# An antibody Fv against the rhodanese domain of dual specificity protein phosphatase 1

## The starting interface

The starting design was an antibody Fv set against the rhodanese domain of human dual specificity protein phosphatase 1. All structures and outcomes here were computed, not measured.

Target sequence: RAAQCLLLDCRSFFAFNAGHIAGSVNVRFSTIVRRRAKGAMGLEHIVPNAELRGRLLAGAYHAVVLLDERSAALDGAKRDGTLALAAGALCREARAAQVFFLKGGYEAFSASCPELCS

Starting design: VH: EVQLVQSGAEVKKPGASVKVSCKASGYTFTNYLIHWVRQAPGQGLEWIGYIGLSTLFTTYRRKFQGRVTMTADTSTSTVYMELSSLRSEDTAVYYCARSGSMFVVSLASDYWGQGTLVTVSS VL: DVQVTQSPSSLSASVGDRVTITCRSSQSLRSNPIFSSLSWYLHKPGKAPQLLIYEVSKRASGVPDRFSGSGSGTDFTLTISSLQPEDFATYYCQQMSIFSGTFGQGTKVEIK

This is the structural model for those sequences.
């Protein structure tokens, strides 16, 4: 049985629409949600689609990969940025999968594998 | 400075179990994977599996499925590998190794423990 | 499981020689480029393995410029452009994914 992966693109809506990894999902936080959450974002904020969130919580994905434009490591990412907040929420609530992140982000991937981008 | 420090050598009889520890320091423990790799005398490197430390998810090579268990104590930044039903063929040096975040999924092991010799003899 | 075959099993060379080691995988990296990678390690007796090359061609930190990696698909090469006395070791390639890892059987490089 093939394992499944969920790719979460933490770039802006405009960046995602200009080009993204095929099959990836854009993670979007509103300014209001960020202010109210104050660094304690829940999984419902990063994966608002209830069907996708349900599959994630049920263990349908063996891996969740986070990416932004070009971050080299999660440790170096901005602490209040979308990438770091999404990682925190996943580690607290989506324990059926290992969380990974894409080193070098969309920039590095699209340079190496443009045929896998839409 | 990233370091992985493993527990000391073990001598075991066939049928016993062994539990090797790997204590990590110098980095954010929960952001990485710990792999276990062994080398039997006169043989090459053999991958056993890994534990992902963000969710404690484990993946084992099919050959070891059912005999190996990897666990972690995040409060002490320590990973454990337990191998049961030991046989003489399990005599090897066992290494823990960290993989960092690289192109998509970085599974290259950039830092290694010093190794733990496990000897299985009658 | 993925099969990974290295060639040659051993070689003997002089200081200054160009050395080439090849690695062939039974499954292409292009079939799942998001979750598959190819790396090269150096291993000396009594020491832990040392990462040389990751993601096919990228040198790890502190690795001298004489080491380079290349290849794609199923065929990969480690090249040492000018062999030094400290380069005698056994070299391993590894194809690793989130579901499995396979080392090649190793190539022992002996300095003449």
């Amino acid at each position: 049985r093939a394992a499944q992966c969920l790719l979460l693109d933490c770039r802006s809506f405009f960046a995602f629409n200009a080009g993204h990894i095929a099959g990836s999902v854009n993670v979007r936080f509103s300014t209001i949600v960020r202010r109210r959450a104050k660094g304690a974002m829940g999984l419902e904020h990063i994966v608002p689609n209830a069907e996708l969130r349900g599959r994630l919580l049920a263990g349908a994905y063996h891996a969740v990969v986070l990416l932004d434009e070009r971050s080299a490591a999660l440790d170096g990412a901005k602490r209040d940025g979308t990438l770091a907040l999404a990682a925190g929420a996943l580690c607290r609530e989506a324990r059926a999968a290992q969380v990974f992140f894409l080193k070098g982000g969309y920039e590095a991937f699209s340079a190496s594998c443009p045929e896998l981008c839409s | 400075e990233v370091q992985l420090v493993q527990s000391g050598a073990e001598v075991k009889k066939p049928g016993a179990s062994v539990k090797v520890s790997c204590k990590a320091s110098g980095y954010t423990f929960t952001n990485y994977l710990i792999h276990w790799v062994r080398q039997a005398p006169g043989q090459g490197l053999e991958w056993i599996g890994y534990i992902g430390l963000s969710t404690l998810f484990t993946t084992y090579r099919r050959k070891f499925q059912g005999r190996v268990t990897m666990t972690a104590d995040t409060s002490t930044s320590t990973v454990y590998m337990e191998l049961s039903s030991l046989r003489s063929e399990d005599t090897a040096v066992y290494y823990c190794a960290r993989s960092g975040s690289m192109f998509v999924v970085s599974l290259a092991s950039d830092y290694w423990g010093q190794g733990t010799l496990v000897t299985v003899s009658s | 499981d993925v099969q990974v075959t290295q060639s040659p099993s051993s070689l003997s060379a002089s200081v200054g020689d160009r050395v080439t080691i090849t690695c062939r995988s039974s499954q292409s990296l292009r079939s799942n480029p998001i979750f598959s990678s190819l790396s090269w390690y150096l291993h000396k007796p009594g020491k832990a393995p040392q990462l040389l090359i990751y993601e096919v061609s990228k040198r790890a930190s502190g690795v001298p410029d004489r080491f380079s990696g290349s290849g794609s698909g199923t065929d990969f090469t480690l090249t040492i452009s000018s062999l030094q006395p400290e380069d005698f070791a056994t070299y391993y390639c590894q194809q690793m994914s989130i579901f499995s890892g396979t080392f090649g059987q190793g190539t022992k490089v002996e300095i003449k």

Numbering is sequential along each chain and follows no antibody scheme. Binder residues are marked VH or VL, and all others belong to the target.

CDR-H2 lay against the stretch from Arg95 to Gln98 and reached His62, while VH Val105 and VL Ile98 met Phe100. In CDR-L1, VL Pro33, VL Ile34 and VL Phe35 covered a hydrophobic patch that included Cys5, Leu7, Val65, Phe109 and Cys113. Nearby, VL Arg30 formed a salt bridge with Glu115.

## The flanks of the site: CDR-L1 and CDR-H2

Trial 1 put histidine in place of VH Tyr32, tyrosine in place of VH Phe103 and histidine in place of VL Arg30. Its predicted interface was worse than that of the starting design, which remained the baseline. Of the original residues, only the arginine had a steady contact, its bridge to Glu115, which a shorter, mostly neutral histidine would hardly reproduce. The variant could not be placed reliably, however, and no single change could be blamed.

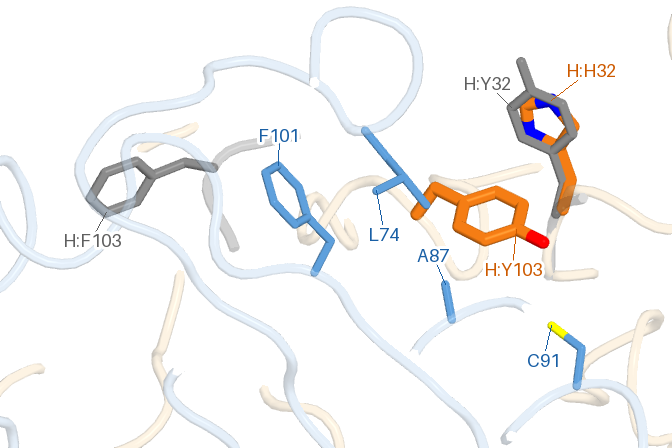
Tyrosine in place of VH Phe103 and histidine in place of VH Tyr32 near Leu74, Ala87, Cys91 and Phe101, with the old binder laid onto the new pose, old side chains gray, new ones orange and target residues blue. The close-ups each come from a single predicted structure, whose polar contacts are dashed; the text counts only contacts that most of the models share.

Trial 2 introduced glycine in place of VH Thr55, leucine in place of VH Phe57 and leucine in place of VH Met102, and binding was predicted to weaken. The threonine had touched Arg95 and Ala97 and hydrogen-bonded to the latter's backbone. The phenylalanine had rested on His62 and Gln98, while the methionine only grazed Phe101. No dependable pose emerged, but trimming two engaged side chains plausibly cost packing.

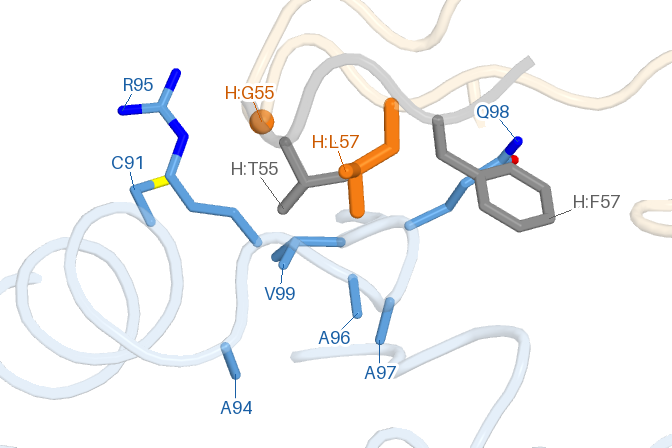
Leucine in place of VH Phe57 and glycine in place of VH Thr55, beside Cys91 and the stretch from Ala94 to Val99.

In trial 3, tyrosine in place of VL Arg30 roughly tied with the baseline on predicted binding and was not kept. The bridge to Glu115 disappeared and tyrosine found no lasting partner, while VH Met102 gained a backbone hydrogen bond with Phe101. Either the bridge contributed little or shifts elsewhere made up for it.

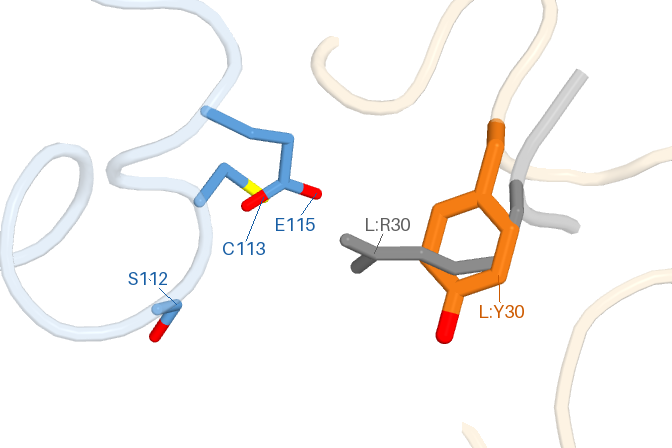
Tyrosine in place of VL Arg30, with Ser112, Cys113 and Glu115.

## CDR-H2 and the strand at Gln98

The trial 4 variant, with valine in place of VH Thr55 and glutamine in place of VL Ile98, was modelled as a weaker binder than the baseline. Valine removed a hydroxyl where threonine had bonded to the Ala97 backbone, and glutamine put a polar amide where isoleucine had met Phe100. Either might have hurt, but the pose was too uncertain to tell.

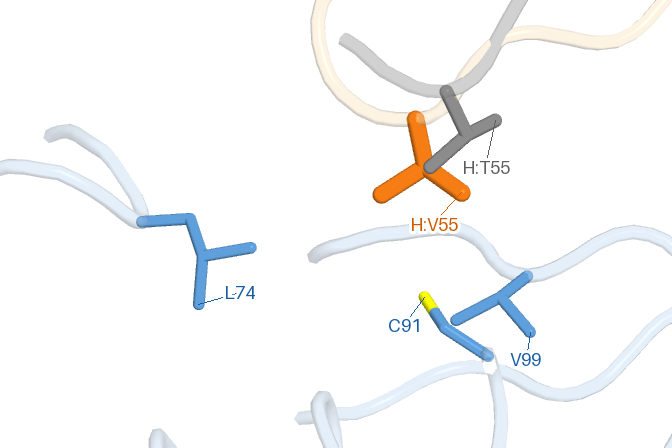
Valine in place of VH Thr55 near Leu74, Cys91 and Val99, with the old binder laid onto the new pose.

With threonine in place of VH Gly52, trial 5 was expected to bind more weakly than the baseline. The glycine had just brushed Gln98. A branched side chain may have crowded that spot or strained the loop, though there was no reliable pose to confirm this.

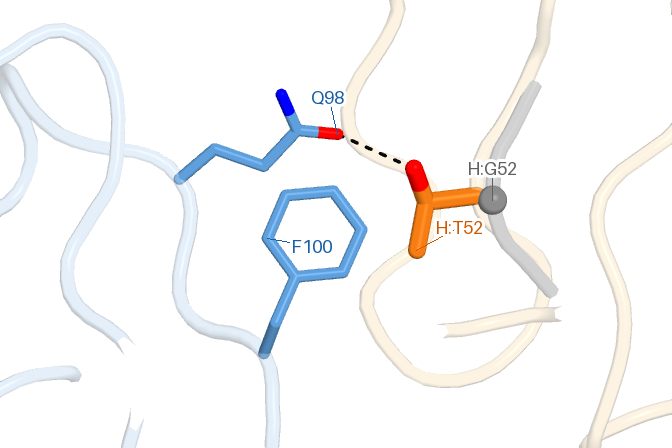
Threonine in place of VH Gly52 near Gln98 and Phe100, with the old binder laid onto the new pose.

Trial 6 combined arginine in place of VH Phe57 with aspartate in place of VH Gly100. Its predicted interface was better, and it became the baseline. Where phenylalanine had leaned on His62 and Gln98, arginine lay against Ala96 and hydrogen-bonded to the backbone of Ala94 and Ala97, while its own backbone bonded to Gln98. Arginine suits a loop with exposed carbonyls, but the aspartate, despite having no steady contact, may also have contributed.

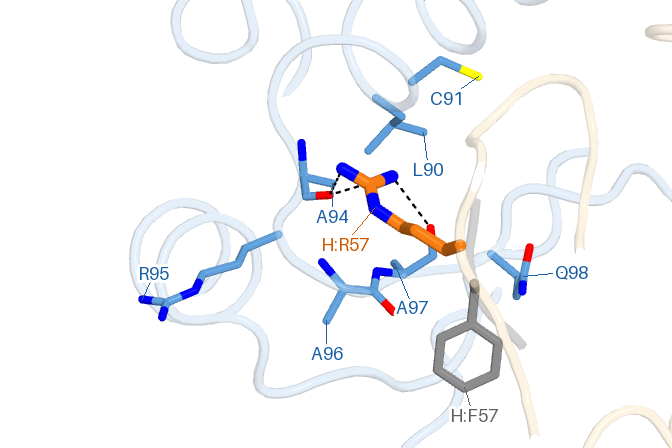
Arginine in place of VH Phe57, with Ala94, Ala96, Ala97 and Gln98.

## CDR-H1 and CDR-H3

When trial 7 introduced aspartate in place of VH Asn31, binding was predicted to weaken. Neither residue held a target contact, so there was no direct explanation. Elsewhere, VH Tyr50 left Gln98 and VH Phe103 left Lys103, although VH Arg57 gained bonds to His62.

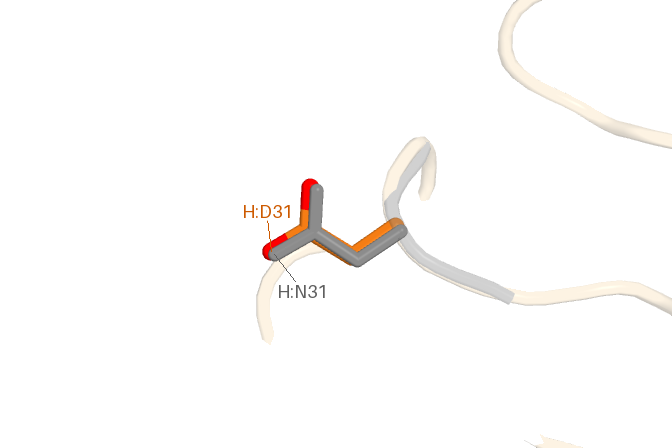
Aspartate in place of VH Asn31, with the old binder laid onto the new pose and no target residue close enough to draw.

In trial 8, arginine in place of VH Phe103 lost heavily to the baseline on predicted binding. The ring had been resting against Lys103. The variant had no trustworthy pose, but exchanging a hydrophobic surface for a positive charge beside a lysine was probably unfavorable.

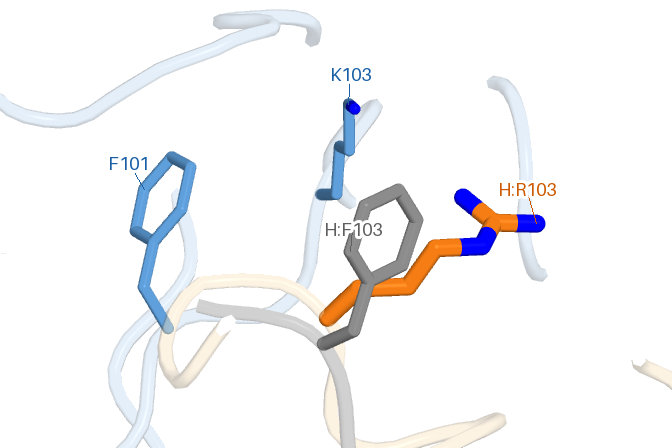
Arginine in place of VH Phe103, with Phe101 and Lys103.

The trial 9 variant, with proline in place of VH Val105, was modelled as a much stronger binder and became the baseline. Valine no longer had a steady contact by this stage, and proline made none either. However, neighboring VH Val104 gained contact with Leu102, and VH Arg57 added a bond to the Ala96 backbone. Proline restricts its backbone, so it may have held CDR-H3 in a shape that fitted the target.

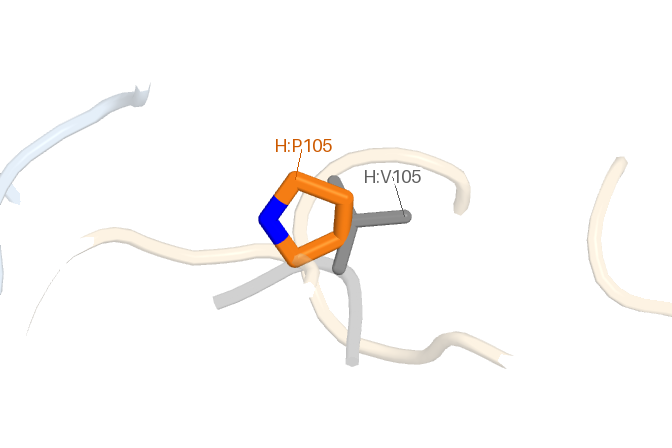
Proline in place of VH Val105, with no target residue close enough to draw.

## CDR-L3 and the surface around Phe100

Trial 10 carried aspartate in place of VH Asn31, alanine in place of VH Thr58 and leucine in place of VL Ile98. It was expected to bind more tightly, and all three changes entered the baseline. Leucine gave up isoleucine's backbone hydrogen bond to His62 but spread over His62 and Ala63 as well as Phe100. Alanine only skimmed Gln98, and aspartate lost a contact that asparagine had by then made with Leu74. Broader leucine packing was a plausible cause, since the aspartate alone had fared worse in trial 7, but the leucine was never tested separately.

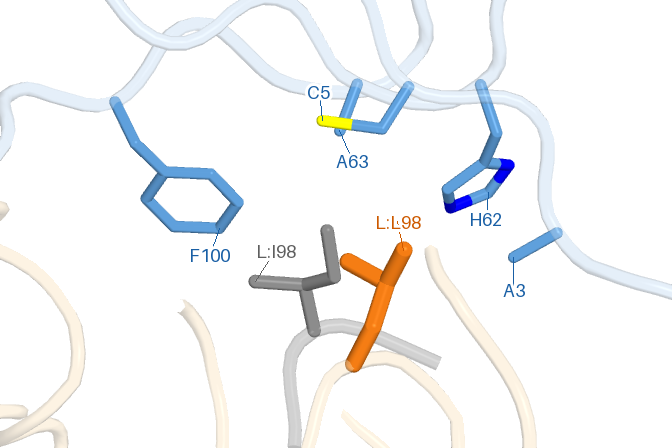
Leucine in place of VL Ile98, with His62, Ala63 and Phe100.

Trial 11 put methionine in place of VH Leu107, leucine in place of VL Phe35 and threonine in place of VL Leu98. Its predicted interface was slightly worse than the baseline's. Methionine preserved the contact with Phe100. VL Phe35 had spanned Cys5, Ala63, Val65 and Phe100, whereas leucine reached only Cys5. Threonine lost Ala63 but kept Phe100 and hydrogen-bonded to His62, perhaps partly offsetting the thinner hydrophobic cover.

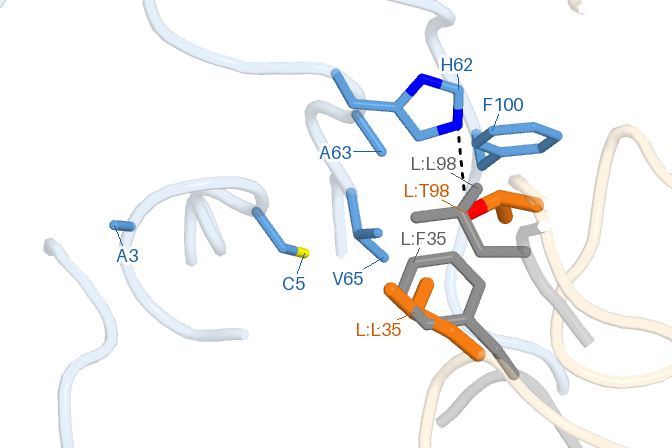
Threonine in place of VL Leu98 and leucine in place of VL Phe35, with Cys5, His62, Ala63, Val65 and Phe100.

## The VH loops between Cys91 and Lys103

With glycine in place of VH Ser106 in trial 12, binding was predicted to improve slightly, and the change was carried forward. Both residues made only glancing contact with Lys103, which left the gain unexplained locally. Glycine may have let the loop settle differently; farther away, VH Thr55 traded its Ala97 contacts for packing against Cys91 and a bond to Gln98.

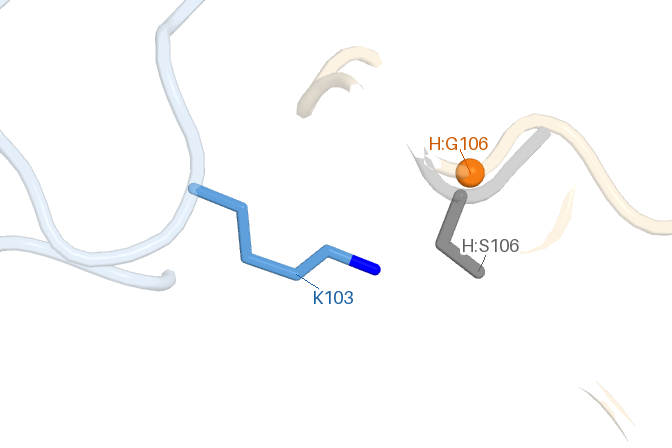
Glycine in place of VH Ser106, beside Lys103.

In trial 13, lysine in place of VH Phe103 together with glutamine in place of VH Val104 lost to the baseline by a wide margin on predicted binding. The ring had by now nestled among Ser71, Ala72, Ala73, Leu74, Phe101 and Lys103, while valine covered Val65 and Phe100. Both replacements made backbone hydrogen bonds with Phe101, but their only packing was glutamine's against Lys103. Backbone pairing apparently could not substitute for the lost hydrophobic contacts.

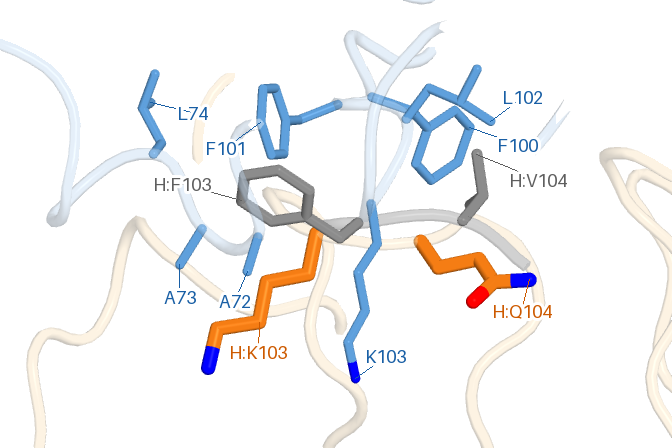
Lysine in place of VH Phe103 and glutamine in place of VH Val104, with Leu74, Phe100, Phe101 and Lys103.

Trial 14, with histidine in place of VH Thr55, was expected to bind about as tightly as the baseline and was not adopted. Histidine kept the Cys91 contact and added Arg95 and Val99, but lost threonine's hydrogen bond to Gln98. The exchange seemed roughly even.

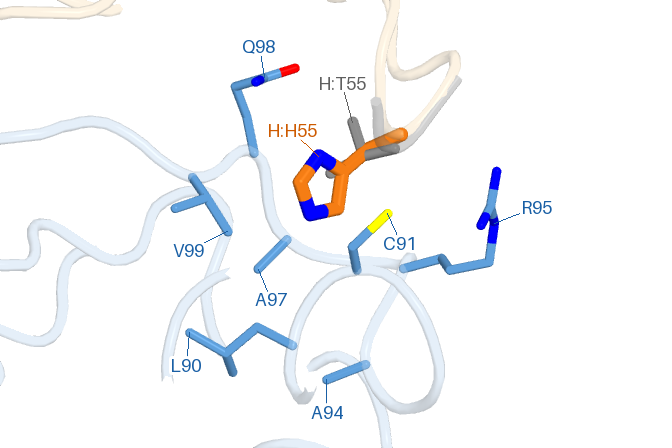
Histidine in place of VH Thr55, with Cys91, Arg95, Gln98 and Val99.

## The interface as a whole

The best design came from trial 12 and was predicted to bind far better than the start. It carried VH Asp31, VH Arg57, VH Ala58, VH Asp100, VH Pro105, VH Gly106 and VL Leu98.

Final design: VH: EVQLVQSGAEVKKPGASVKVSCKASGYTFTDYLIHWVRQAPGQGLEWIGYIGLSTLRATYRRKFQGRVTMTADTSTSTVYMELSSLRSEDTAVYYCARSDSMFVPGLASDYWGQGTLVTVSS VL: DVQVTQSPSSLSASVGDRVTITCRSSQSLRSNPIFSSLSWYLHKPGKAPQLLIYEVSKRASGVPDRFSGSGSGTDFTLTISSLQPEDFATYYCQQMSLFSGTFGQGTKVEIK

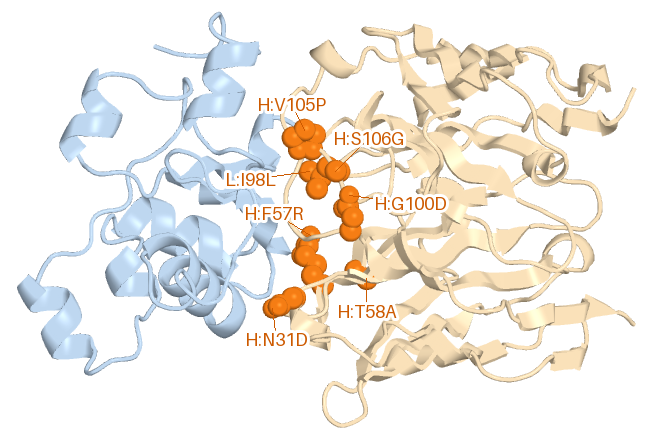
The final complex, with the target pale blue, the binder pale orange and side chains that differ from the start as orange spheres.

The predictions favored hydrophobic cover around Phe100, supplied by VH Met102, VH Val104, VH Leu107, VL Phe35 and VL Leu98 and extended toward Phe109 by VL Ile34. In the favored pose, CDR-H3 paired its backbone with Phe101 and Lys103 and set the ring of VH Phe103 against the loop from Ser71 to Leu74. VH Pro105 and, more modestly, VH Gly106 probably helped through loop shape.

Around His62 and Gln98, the predictions favored designs with hydrogen-bonding side chains, notably VH Arg57 beside VH Thr59. Histidine was tolerated in place of VH Thr55, as was tyrosine in place of VL Arg30. The predictions argued against a positive charge in place of VH Phe103, threonine in place of VH Gly52, and combinations that shrank the side chains facing Phe100 or made them polar.